# Mutating a nanobody against a peptidyl-prolyl cis-trans isomerase

Target, a peptidyl-prolyl cis-trans isomerase: MAGRVEAGAVVTIAYELRDADGALLDDEGASVAYLHGGHGGLFPKVEAALEGAGVGHELTLTLEPEDAFGDYDATLLRVESRDAFPEVLTEGMRFEGVPGDETQEGDGRIYTVTGIADEQVVVDGNHPLAGERLWFRCRVTDVRPATADEIRHGHAHGEHAPEDEAQDVDDDRR

Starting nanobody, numbered sequentially: DVQLQASGGGSVQAGGSLRLSCVASQNIFLKYLVGWYRQVPGSQRERVALIHLLTTTYAGSVEGRFTISRDNAKNSIYLQMNNLKPEDSAVYYCRAEGQDNYWGQGTQVTVSS

Backbone model:
Amino acid sequence: MAGRVEAGAVVTIAYELRDADGALLDDEGASVAYLHGGHGGLFPKVEAALEGAGVGHELTLTLEPEDAFGDYDATLLRVESRDAFPEVLTEGMRFEGVPGDETQEGDGRIYTVTGIADEQVVVDGNHPLAGERLWFRCRVTDVRPATADEIRHGHAHGEHAPEDEAQDVDDDRR
Amino acid sequence: DVQLQASGGGSVQAGGSLRLSCVASQNIFLKYLVGWYRQVPGSQRERVALIHLLTTTYAGSVEGRFTISRDNAKNSIYLQMNNLKPEDSAVYYCRAEGQDNYWGQGTQVTVSS
């Protein structure tokens, strides 16, 4: 039976995501199921707009960078010595960390080569959609109560459990 | 938190094929740039293939041989690796990148001459 979008519900939406130029960013008819209630399965602005909705509800909204993939951060654009990079190097290559930057430990950031010169390489650590305004449209296609496991884990489960034994250890010294 | 579990690695003769899988604990494709990286000992992890919404990109060294794909219903991404070469030997990692970043456990691929 159709419920209402509220905390503790698993909500399924069909959605359409476009950039500012109107280009489709995901498949037509793309769908996602998420646990409603601030668990991070969907953009917060969209979650807020769906509160109280029933099956068949449609909405359209704009996602500013802060609502989506974040603002562009110019400090993540780096110019580094060519000598720190592999001999074979092309624009678009991506690396964990900045080669040759010994102060960079455990930041986990991936840098993309955006420029190559004789002595220098330009790399960019921004998400590809950082700074982008996005257009979002969706329709609620299903609403159901979350299972106890979904509530405990803080997310909606897919059709299958992970194929390998994930080290999904719910270990908080219980 | 997003948890990622990669599998499908193994040993294969040059010219062979393998298919890697990465299963996520939740749907990751709306909010995350997702893909495969690889690492040989002593090197940084480098991109192999990414899927970014509708866009796929590949390292030049694997283009035409490797194909990334996804299955939204199964919260999974795959890497089909064909015509494998000894230089493809590495630990392969899946990654989801968004406001937070997550790595899967690595899976070893070994290609013998």

Every structure here, and every gain, loss or lack of change, is a computational estimate rather than a measurement.

## L30->F

The CDR1 mutation L30->F gave a predicted loss, so the starting nanobody remained the baseline. L30 had nestled against the target's aromatic Y15, F43 and F136. Phenylalanine kept these partners and added L42, but the binder's A73 lost its backbone hydrogen bond to target E159. The larger ring may have nudged the nanobody out of position.

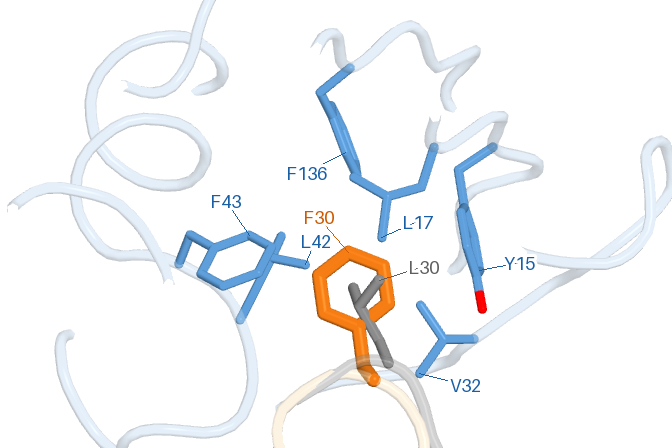
L30->F near target Y15, F43 and F136, with the old side chain gray, the new one orange and target residues blue. In every panel, a dashed line is a polar contact in that particular model; some don't hold up in repeat predictions, and the text doesn't count them.

## N27->Y

With N27->Y in CDR1, computed binding went up, and this mutant became the baseline. Asparagine had rested against target V32. Tyrosine retained that contact and hydrogen-bonded to target Y15, probably benefiting from a ring that can cover nonpolar surface while carrying a hydroxyl to a more distant partner.

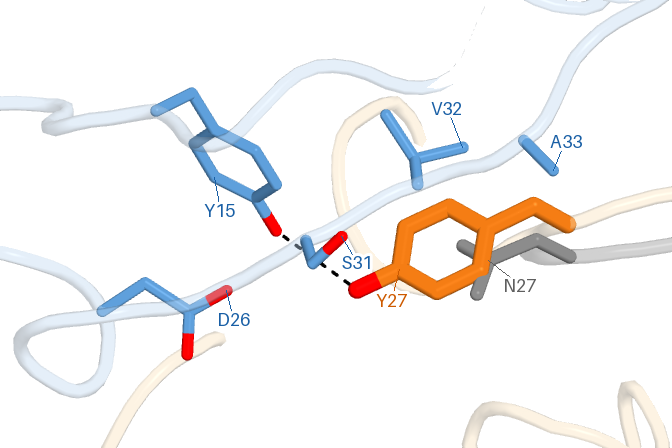
N27->Y with target Y15 and V32.

## L30->Y

L30->Y underperformed badly in silico and was dropped. The mutant could not be placed reliably on the target, so its contacts were unknown. Leucine's aromatic surroundings plausibly had little room for a ring tipped with a polar group.

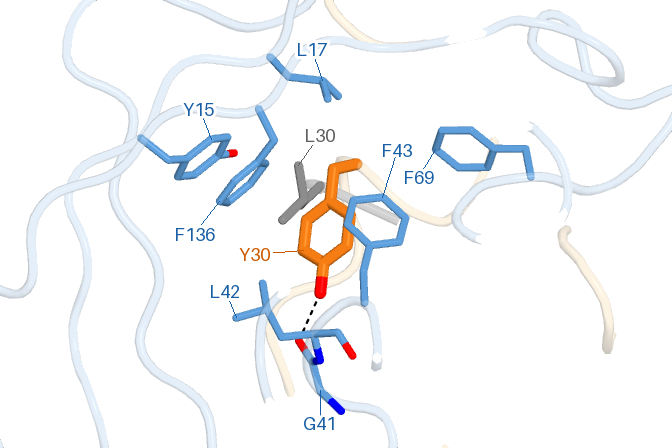
L30->Y among target Y15, F43 and F136.

## L30->W and L50->A

Pairing L30->W in CDR1 with L50->A in CDR2 produced a large predicted loss, leaving the baseline unchanged. No dependable binding arrangement emerged. Tryptophan may have crowded leucine's site, while alanine removed most of a side chain that had leaned on target R94. Either could have been responsible.

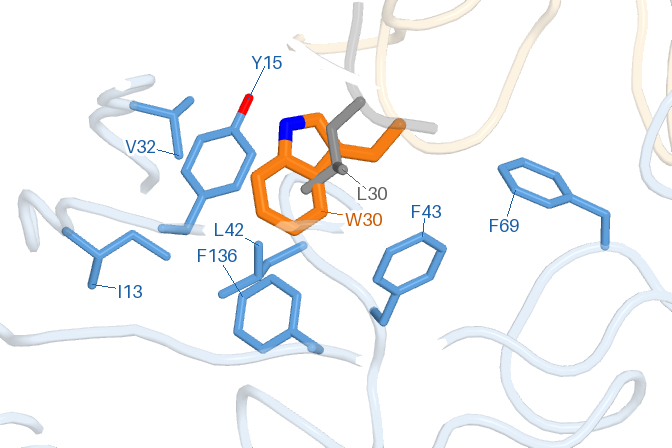
L30->W with target Y15, F43 and F136.

## K31->L and R95->Q

The mutant combining K31->L in CDR1 and R95->Q in CDR3 outperformed the baseline in silico and replaced it. Lysine had hydrogen-bonded to the target's G40 backbone and lain against L42 and F43. Leucine gave up the bond but covered G41 as well as those hydrophobic residues. Glutamine only grazed target I110, which arginine had contacted more fully, and the binder's N101 gained a hydrogen bond to the target's G108 backbone.

Removing a charge from a greasy patch may have helped, though neither mutation was tested alone.

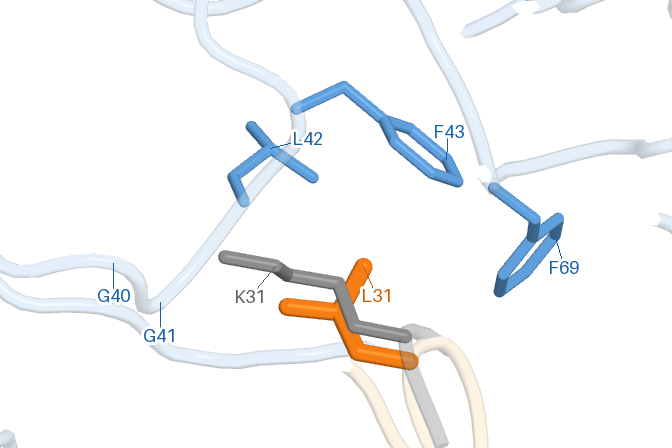
K31->L beside target G40, G41, L42 and F43.

## L31->F and L53->I

Computed binding fell sharply with L31->F in CDR1 and L53->I in CDR2, and neither was kept. Phenylalanine met the same target residues as leucine: G41, L42 and F43. At position 53, isoleucine held on to target L25 and D26 but lost L17. Branching closer to the backbone may have shortened its reach, although the ring at 31 could also have fitted poorly.

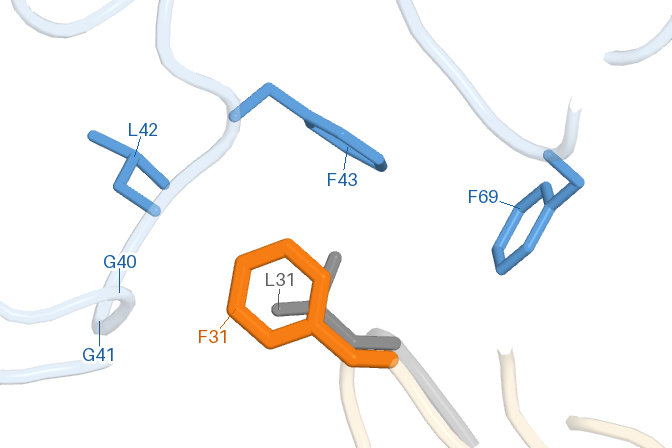
L31->F beside target G41, L42 and F43.

## L31->Y and Q95->R

A large predicted loss followed L31->Y with the reversion Q95->R, so the baseline stood. Tyrosine added hydrogen bonds to the target backbone at G41, L42 and F43, and arginine engaged target G108 and I110. However, the nanobody shifted, and its framework R45 lost both a salt bridge and a backbone hydrogen bond to target E96. The new local bonds apparently could not repay the disruption elsewhere.

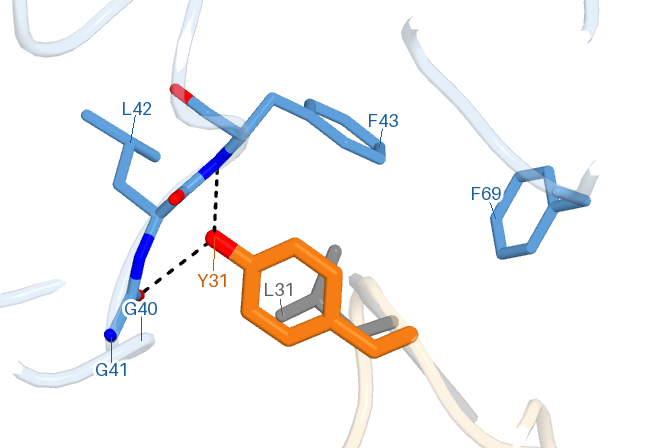
L31->Y with target G41, L42 and F43.

## Y27->K and L54->Y

Y27->K in CDR1 together with L54->Y in CDR2 fell far below the baseline in silico and was discarded. Lysine still hydrogen-bonded to target Y15 and added a bond to the S31 backbone. Tyrosine 54 bonded to target D27 but lost leucine's contacts with L25 and D26, including the backbone pairing with L25. The nanobody moved, pulling its L30 away from target Y15, F43 and F136, a likely source of the loss.

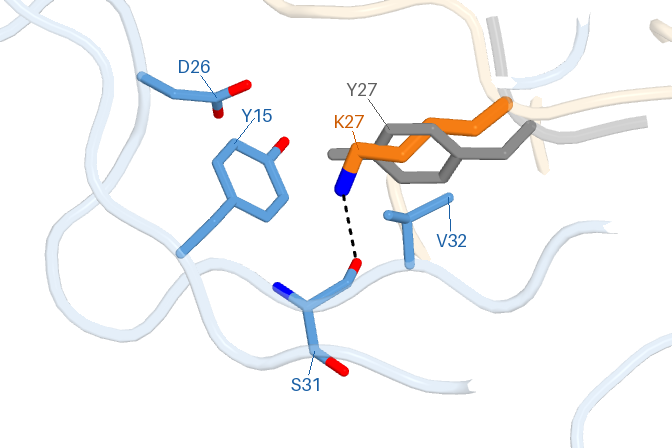
Y27->K near target Y15, S31 and V32.

## L53->F

L53->F in CDR2 brought a predicted gain and was carried forward. Phenylalanine touched the same target residues as leucine, L17, L25 and D26, and its broader face may have filled this partly hydrophobic site better. In CDR3, the binder's E97 and Q99 also gained hydrogen bonds to target H127 and A68, respectively.

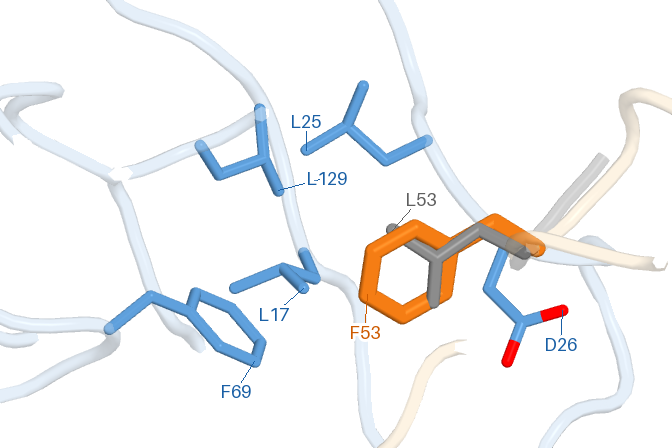
L53->F against target L17, L25 and D26.

## L31->M and F53->Y

Computed binding rose with L31->M in CDR1 and F53->Y in CDR2, making this mutant the baseline. Both positions kept their target partners: G41, L42 and F43 for methionine, and L17, L25 and D26 for tyrosine. The binder's Q26 gained a hydrogen bond to the target's G40 backbone. Flexible methionine may have let CDR1 settle more comfortably, but the contributions of the two mutations could not be separated.

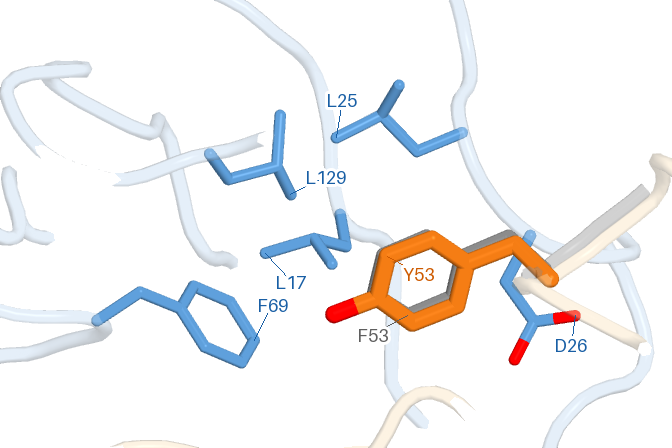
F53->Y against target L17, L25 and D26.

## L30->T and G98->R

The combination of L30->T in CDR1 and G98->R in CDR3 led to a steep predicted loss and was set aside. Of leucine's target partners, the smaller, more polar threonine retained only F43, and the binder's Y27 also lost its hold on Y15. Arginine lay against target F69, which glycine had only brushed. Underfilling the aromatic site was a plausible cause, although arginine may have contributed.

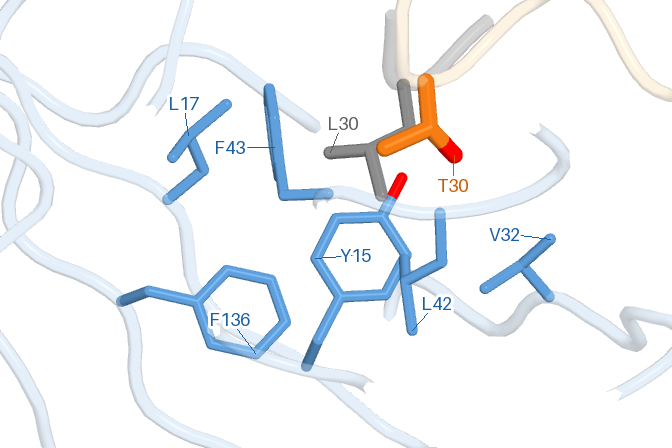
L30->T with target Y15, F43 and F136.

## N101->Y

N101->Y in CDR3 left computed binding essentially unchanged, and the baseline kept asparagine. Tyrosine exchanged a hydrogen bond to the target's G108 backbone for contact along G108, R109 and I110. The added surface seemed roughly to offset the lost bond.

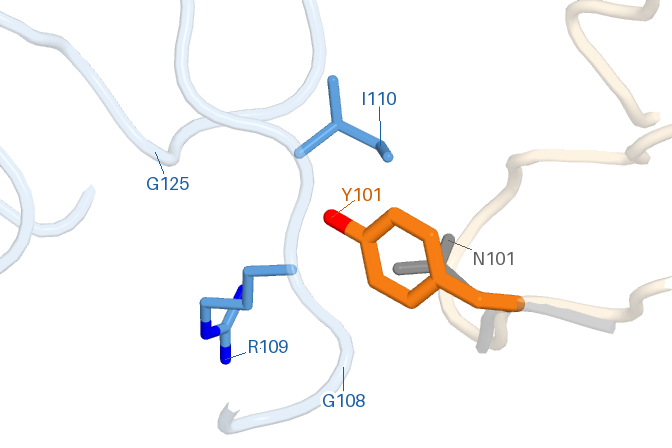
N101->Y beside target G108, R109 and I110.

## F29->P and E97->R

With F29->P in CDR1 and E97->R in CDR3, computed binding dropped heavily, so the baseline was retained. Proline touched target D26, which phenylalanine had only skimmed. Glutamate had formed a salt bridge with target R94 and contacted I110 and H127, whereas arginine ended up by H155, A156 and H157 in a different binding arrangement. Reversing the charge opposite R94 probably disfavored the original one, and proline may also have reshaped CDR1.

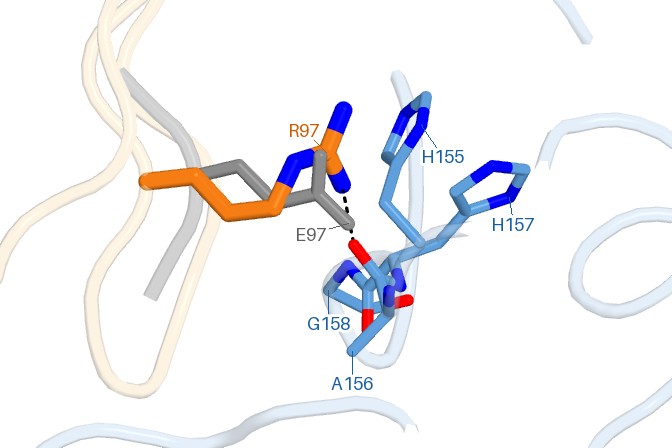
E97->R near target H155, A156 and H157, with the old binder laid onto the new pose.

## Y53->M and E97->L

The mutant carrying Y53->M in CDR2 and E97->L in CDR3 greatly underperformed in silico and was not kept. Methionine preserved tyrosine's target contacts and added F69. Leucine still touched target I110 but lost H127 and the salt bridge to R94, while the binder's Y37 lost its own hydrogen bond to R94. Stripping that arginine of polar partners was probably costly, though removing the ring at 53 may have mattered too.

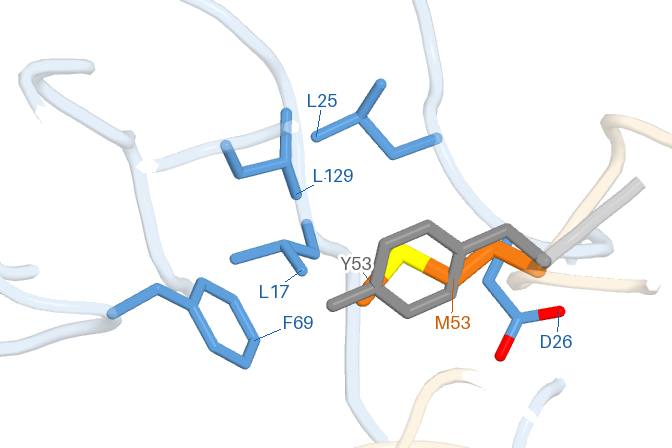
Y53->M with target L17, L25, D26 and F69.

## Y53->L

Restoring the original CDR2 residue with Y53->L caused a large predicted loss, and tyrosine stayed. Leucine still reached target L17, L25 and D26, so the local partners did not explain the drop. CDR1 loosened, however: the binder's Q26, Y27 and M31 lost contacts with target G40, Y15 and G41, respectively. The ring at 53 may have helped seat the neighboring loop.

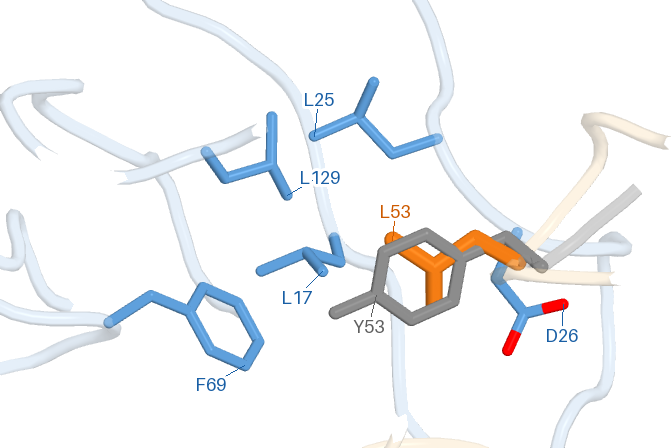
Y53->L against target L17, L25 and D26.

## G98->F and Q99->L

Computed binding went down steeply with the CDR3 pair G98->F and Q99->L, which was dropped. The mutant's position on the target was too uncertain to assign contacts. Glutamine had lain against target A68 and F69 and hydrogen-bonded to the A68 backbone, a bond leucine's side chain cannot make. Replacing glycine with a bulky ring may also have strained the loop.

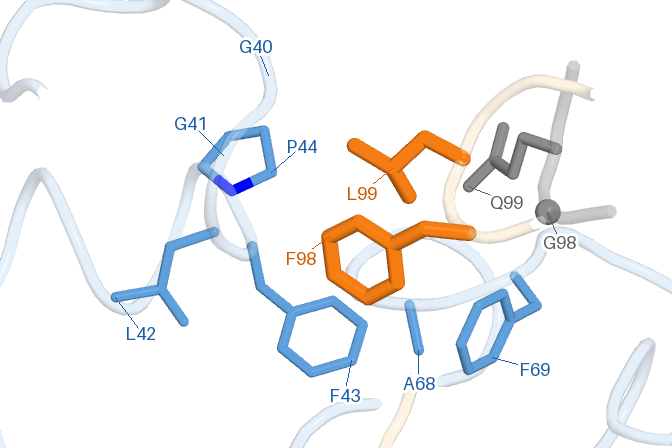
G98->F and Q99->L near target A68 and F69.

## The final design

The best design combined N27->Y, K31->M, L53->Y and R95->Q. It far outperformed the starting nanobody in silico, with a confidently predicted interface.

Final sequence: DVQLQASGGGSVQAGGSLRLSCVASQYIFLMYLVGWYRQVPGSQRERVALIHYLTTTYAGSVEGRFTISRDNAKNSIYLQMNNLKPEDSAVYYCQAEGQDNYWGQGTQVTVSS

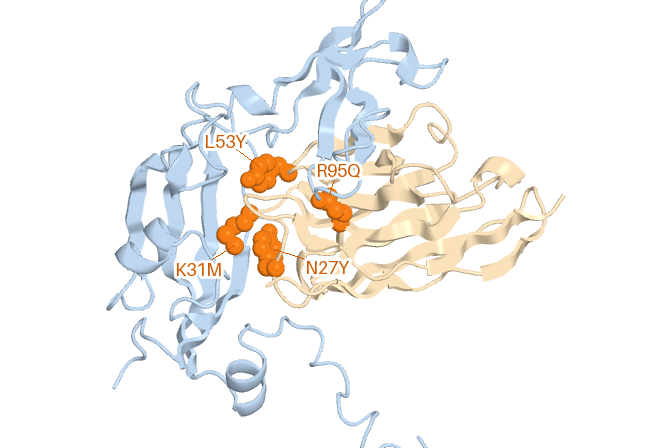
The final complex, with the target pale blue, the binder pale orange and side chains that differ from the start as orange spheres.

## What this target wants

The predictions favor leucine at binder position 30, against target Y15, F43 and F136, with tyrosine at 27 bonding to Y15. They favor an aromatic ring at 53 over target L17, L25 and D26, beside L54 and its backbone pairing with L25. Methionine at 31 appears to suit target L42 and F43, although it arrived alongside another mutation, as did Q95.

The polar contacts worth preserving in these models link binder E97, Y37 and R47 to target R94, binder R45 to target E96, and binder Q99 to target A68. Position 101 tolerates either asparagine or tyrosine.

The predictions argue against rings at 30 and a return to leucine at 53. Less certainly, because the mutations were paired, they disfavor threonine at 30, rings at 31, bulk at 98 and removing the negative charge at 97. They also warn against accepting extra hydrogen bonds at the price of displacing the rest of the interface.